# A minibinder on a treble clef zinc finger

The surface this binder covers combines short helices rich in alanine and proline, a loop with exposed backbone and acidic side chains nearby, and a leucine-bearing patch. It belongs to a treble clef zinc finger domain-containing protein from Streptomyces nodosus.

Target sequence: MCGRTRSGNSRATPKPGRSLADLFPHVAAIWHPTLNGEVTPADVNPGSNKDRWWLCPRCRRAFLSTPHNRKRAALLCRSCSLS

Starting binder, 94 residues: SQEEDLKEIKKMTRKELFKELKKLKKKLKKKLKKEKKKLKKKGGNDPDEQEFVDIISVLIINAEILMRRIKNGDVSRRVRRNAAFLRRLVRFIV

All structures and binding changes here come from computation, with nothing measured in the lab. Each variant adds mutations to the template, meaning the best design so far. The binder meets the target mainly through its helices 3 and 4.

## The binder's Ile61 and the arginines of helix 4

Q: Real talk, is I61K+R81Q+L89M bad news for predicted binding?

A: Yes, it suffers badly. In the template, Ile61 rests against target Leu55 and Arg60, Leu89 touches target Ala29, and Arg81 forms a salt bridge with target Asp43 and a hydrogen bond to the Glu38 backbone. The variant cannot be placed reliably, so its contacts offer no explanation.

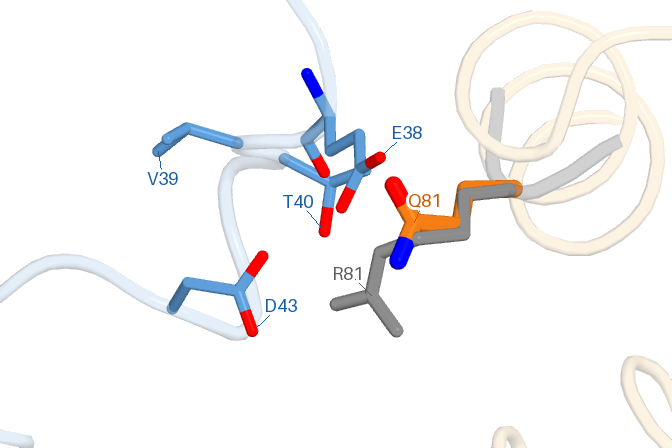
R81Q near target Glu38 and Asp43, with the variant laid onto the template's pose (old side chain gray, new one orange, target residues blue). Each close-up shows one of several predicted models, with close polar atoms joined by dashes; a bond that most other predictions lack is treated as absent in the text.

Q: True or false: in the model, I61R+L66V+R78L favors binding over the template.

A: False; it strongly disfavors it. Val66 and Leu78 keep their predecessors' contacts, but Arg61 only grazes target Leu55 and leaves Arg60. Like lysine, it may be a poor neighbor for that positive charge.

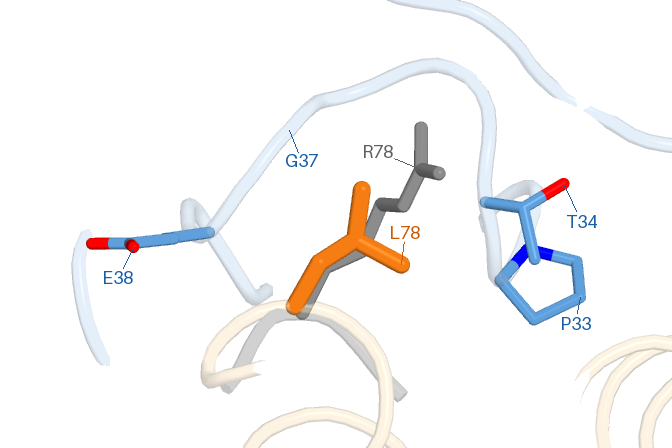
R78L beside target Thr34 and Gly37.

## The target's leucine patch and acidic residues

Q: Does F52M+D54L give better predicted affinity than the template has?

A: Yes, and it becomes the template. Leu54 keeps aspartate's contact with target Pro57 and adds Leu76, while position 52 makes no lasting contact either way. Replacing a charge with a hydrophobic group probably suits this patch.

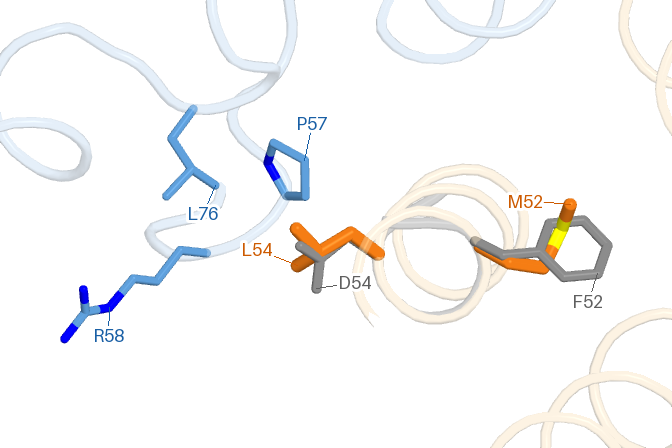
D54L and F52M with target Pro57, Arg58 and Leu76.

Q: Is the I55V+R81H+F85L variant expected to outperform the template at binding?

A: No, it underperforms by far. Val55 no longer reaches target Leu75, and His81 keeps the backbone hydrogen bond but loses the Asp43 salt bridge. Phe85 lay across target Ala21, Ala28, Thr40 and Pro41; leucine retains only Pro41. Any of these losses could contribute.

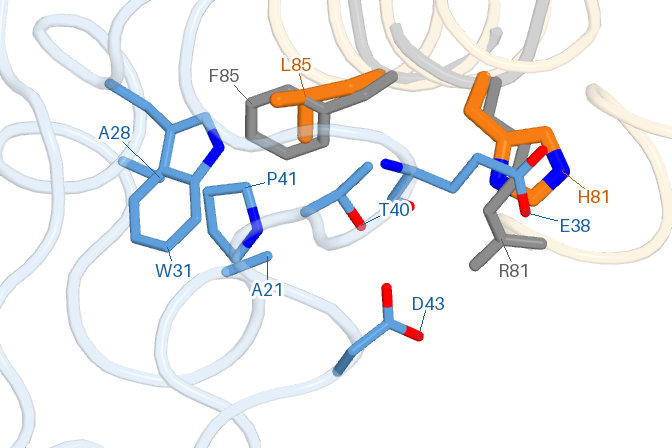
F85L and R81H near target Ala28, Glu38, Pro41 and Asp43.

Q: Could you kindly tell me whether I65Q+R81M improves the computed affinity?

A: No, it drops steeply. Gln65 still touches target Pro33, but Met81 can supply neither the salt bridge to target Asp43 nor the hydrogen bond to Glu38. Arginine's charged tip seems important, although it is never replaced alone.

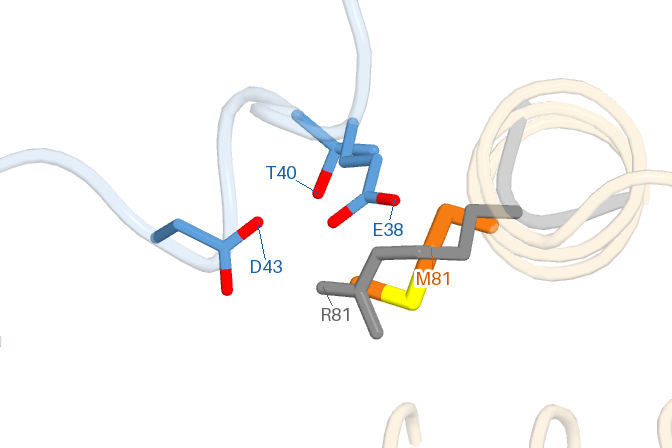
R81M with target Glu38, Thr40 and Asp43.

## Around the target's prolines

Q: Is S57T+L89M bad news for modelled binding?

A: No, good news: binding rises, and both mutations enter the template. Met89 reaches target Pro25 as well as Ala29, and Thr57 brushes target Pro57. A little more nonpolar contact may explain the gain. L89M also appeared in the first variant, whose setback therefore more likely stems from its other mutations.

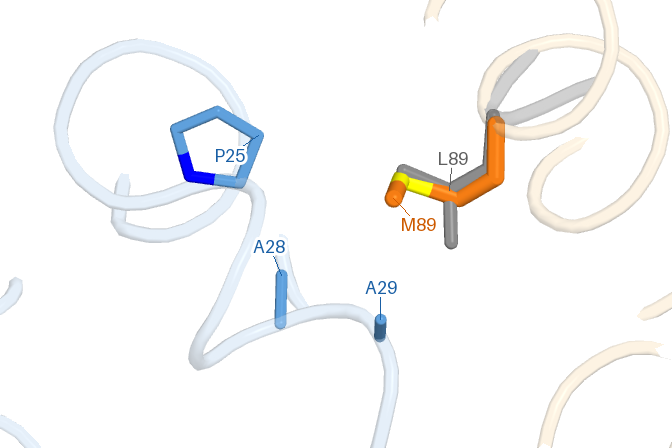
L89M beside target Pro25, Ala28 and Ala29.

Q: True or false: V58A+N82Q+I93F is predicted to favor binding.

A: True, and this is the new template. Phe93 meets target Pro25, where isoleucine had no steady contact. Gln82 hydrogen-bonds to the target backbone at Gly37 and Val39 instead of Pro33 and Gly37. The smaller Ala58 gives up target Leu55, while the binder's Thr57 and Ile61 settle against Pro57. Credit cannot be divided among these mutations.

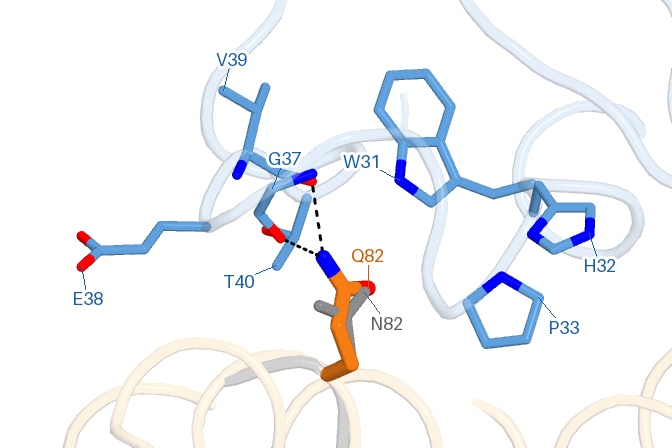
N82Q with target Pro33, Gly37 and Val39.

Q: Does A58L+R77Y bring better affinity in the prediction?

A: No, poorer affinity. Leu58 reaches target Leu55, but the binder's Thr57 and Ile61 lose Pro57, and Ile61 also loses Leu55, which suggests crowding. Tyr77 touches target Glu38 without arginine's salt bridge.

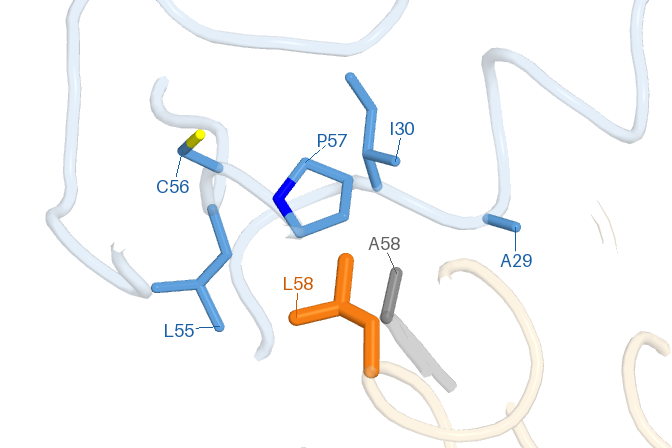
A58L among target Ile30, Leu55 and Pro57.

## Binder position 82 and the target loop

Q: Does the Q82Y+R88D variant outperform the template in computed binding?

A: No, they perform alike. Tyr82 trades the backbone hydrogen bonds for packing on target Trp31, keeping Pro33. Asp88 loses the salt bridge to target Asp22. Either those polar contacts are dispensable or new ones compensate, such as the binder's Asn62 bonding to the Trp31 backbone.

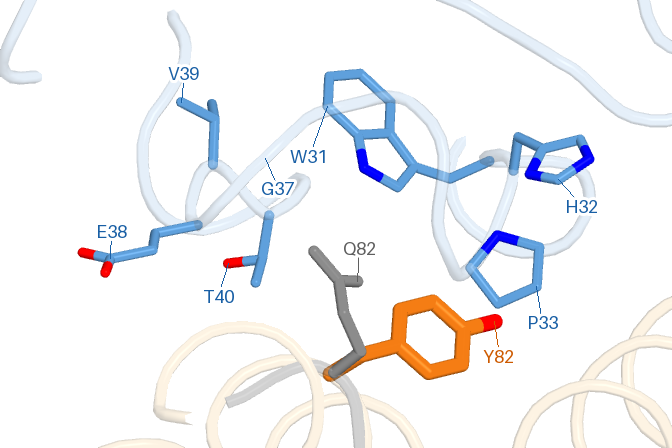
Q82Y near target Trp31 and Pro33.

Q: Might I ask whether R78M+Q82I improves predicted affinity?

A: No, it holds steady. Met78 adds target Thr34 and Gly37 to the Glu38 contact. Ile82 cannot hydrogen-bond through its side chain but rests on target Pro33 and Thr40. Packing can apparently stand in for polar contacts here.

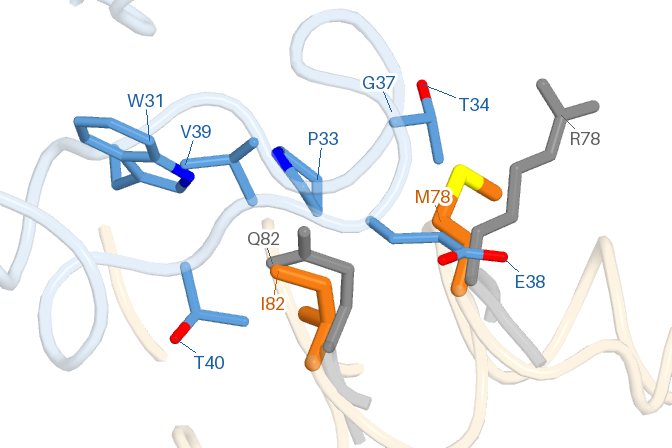
Q82I and R78M with target Pro33, Thr34, Glu38 and Thr40.

Q: Honestly, is R77G+Q82L bad news for binding in the model?

A: Yes, binding suffers. Leu82 makes the same contacts as the tolerated isoleucine, so suspicion falls on Gly77. It loses target Glu38 entirely, and glycine tends to destabilize helices.

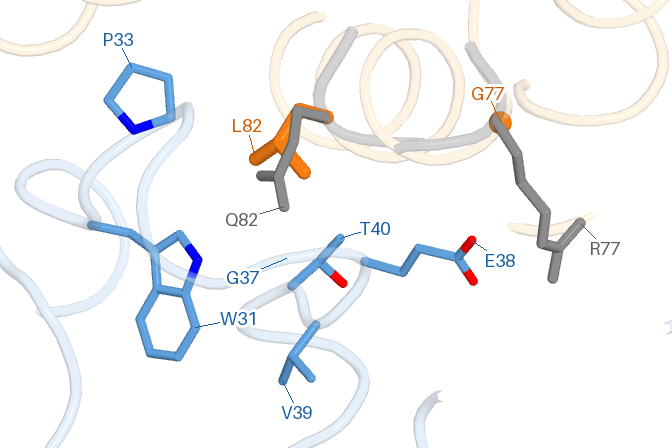
Q82L and R77G near target Pro33, Glu38 and Thr40.

## The interface rim and binder position 85

Q: True or false: E51S+F92Y would favor binding, as modelled.

A: False; binding is essentially unaffected. Ser51 loosens the contact with target Leu75, while Tyr92 sits on target Pro25 as phenylalanine did. Either ring offers a flat face for proline to pack against.

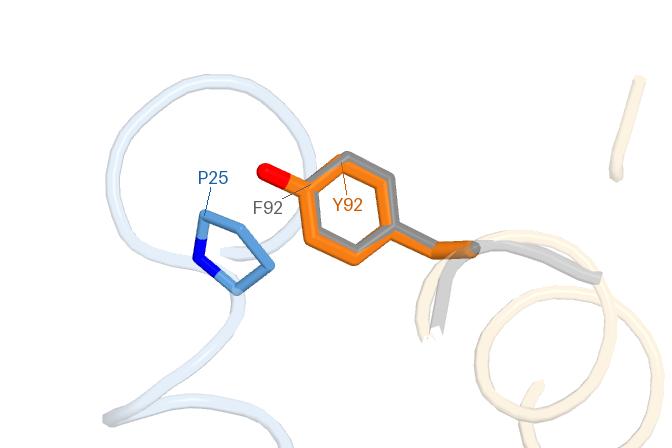
F92Y beside target Pro25.

Q: Is Q2N+L59Y+F85I expected to give better affinity?

A: No, far poorer affinity. Asn2, in helix 1, loses the hydrogen bond to target Thr40, and Ile85 loses target Ala28. Tyr59 gains hydrogen bonds to the target backbone at Pro25 and Ala29, but its bulk may displace helix 3, since Ala58 comes off target Ile30.

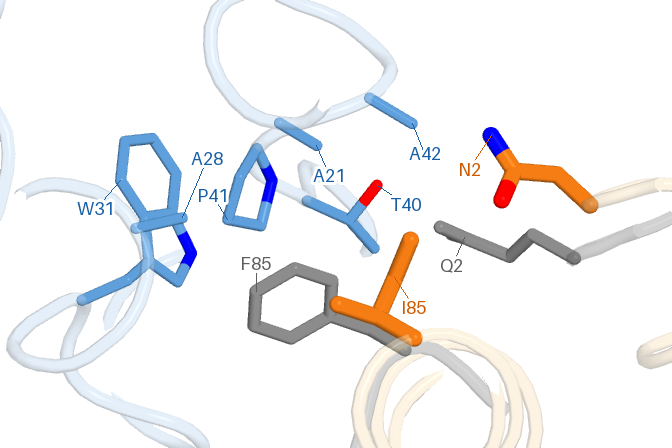
F85I and Q2N with target Ala28, Thr40, Pro41 and Ala42.

Q: Does L54M+F85M outperform the template at predicted binding?

A: No, they are about level. Met54 preserves the contacts with target Pro57, Leu75 and Leu76. Met85 also loses target Ala28 but spreads onto Ala21 and Ala42, keeping Thr40 and Pro41. Broad coverage may matter more here than an aromatic ring.

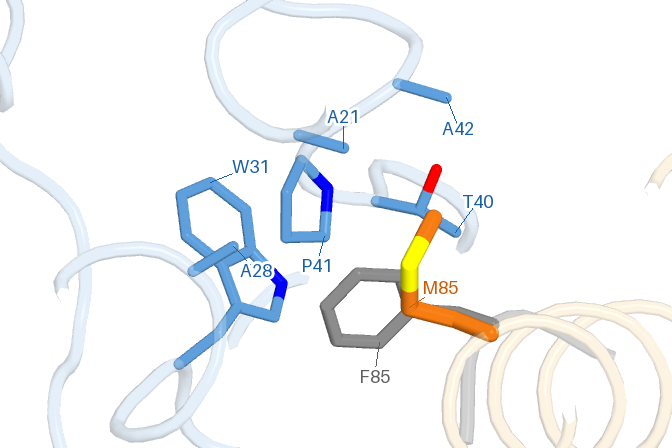
F85M among target Ala21, Thr40, Pro41 and Ala42.

Q: I'd be obliged to know: does L54A+F92A improve modelled affinity?

A: No, affinity drops. Ala54 loses target Leu76 and scarcely reaches Pro57 and Leu75, while Ala92 falls short of target Pro25. Both mutations remove nonpolar packing, so either could be responsible.

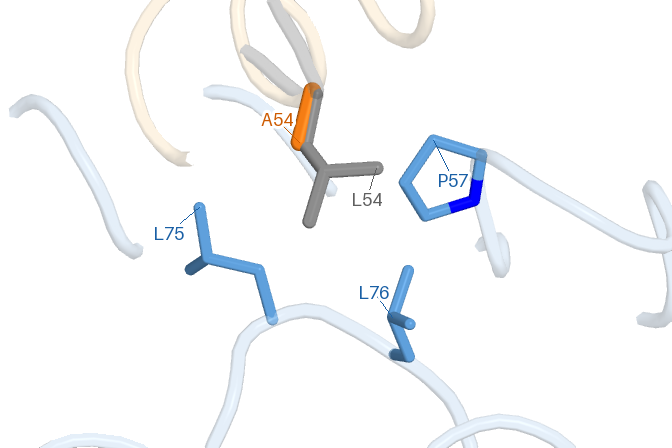
L54A with target Pro57, Leu75 and Leu76.

Q: Is Q2E+Q82N bad news for computed binding?

A: No, it's neutral news. Glu2 keeps the hydrogen bond to target Thr40, and Asn82 returns to the target backbone at Pro33 and Gly37. This suggests that the earlier gain with N82Q owed more to V58A or I93F.

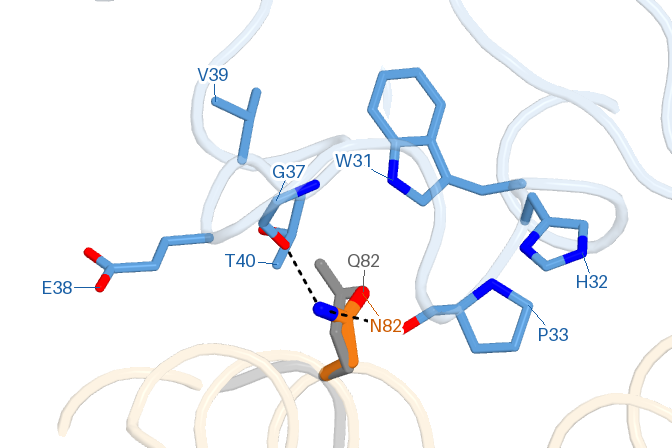
Q82N near target Pro33, Gly37 and Val39.

Q: True or false: the prediction favors L54I+L59M+R77H over the template.

A: False; binding is about the same. Ile54 holds target Leu75 and Leu76 but loses Pro57, and Met59 only skims target Ala29. His77 gives up the salt bridge to target Glu38, so that bridge alone is unlikely to explain the setbacks with tyrosine and glycine.

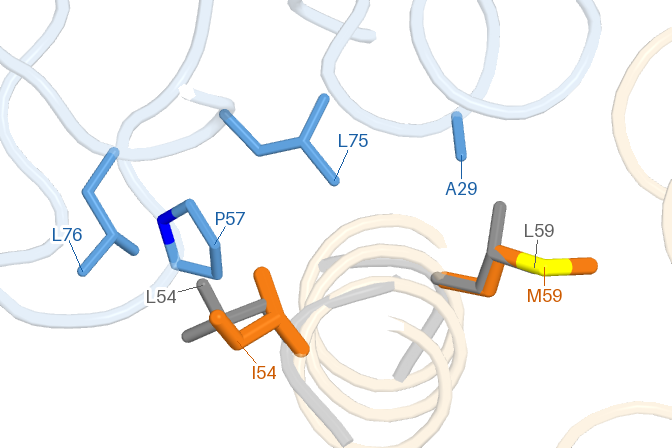
L54I and L59M with target Ala29, Pro57, Leu75 and Leu76.

## The whole interface

The best design carries F52M+D54L+S57T+V58A+N82Q+L89M+I93F. It has a confidently modelled interface and is predicted to bind far better than the starting binder.

Final sequence: SQEEDLKEIKKMTRKELFKELKKLKKKLKKKLKKEKKKLKKKGGNDPDEQEMVLIITALIINAEILMRRIKNGDVSRRVRRQAAFLRRMVRFFV

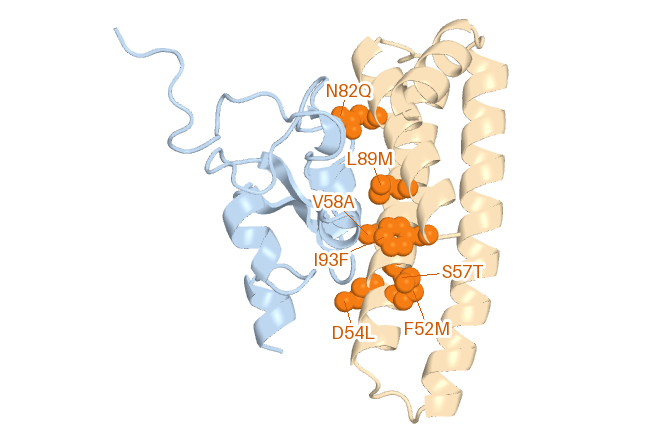
The final complex, with the target pale blue, the binder pale orange and side chains that differ from the start as orange spheres.

The predictions favor broad hydrophobic packing with a charged anchor, though these lessons are inferred from combined mutations. On helix 3, they favor leucine, methionine or isoleucine at 54 against the target's leucine patch, a small residue at 58, and isoleucine at 55 and 61. On helix 4, they favor Arg81 facing target Asp43 and the Glu38 backbone, phenylalanine or methionine at 85 over Thr40 and Pro41, and Met89 with aromatic rings at 92 and 93 around Pro25. Binder position 82 accepts both polar and hydrophobic side chains.

Changes to avoid, because they accompany poorer predicted binding, are replacing Arg81, positive charge at 61, leucine at 58, tyrosine at 59, glycine or tyrosine at 77, leucine or isoleucine at 85, and trimming 54 and 92 to alanine.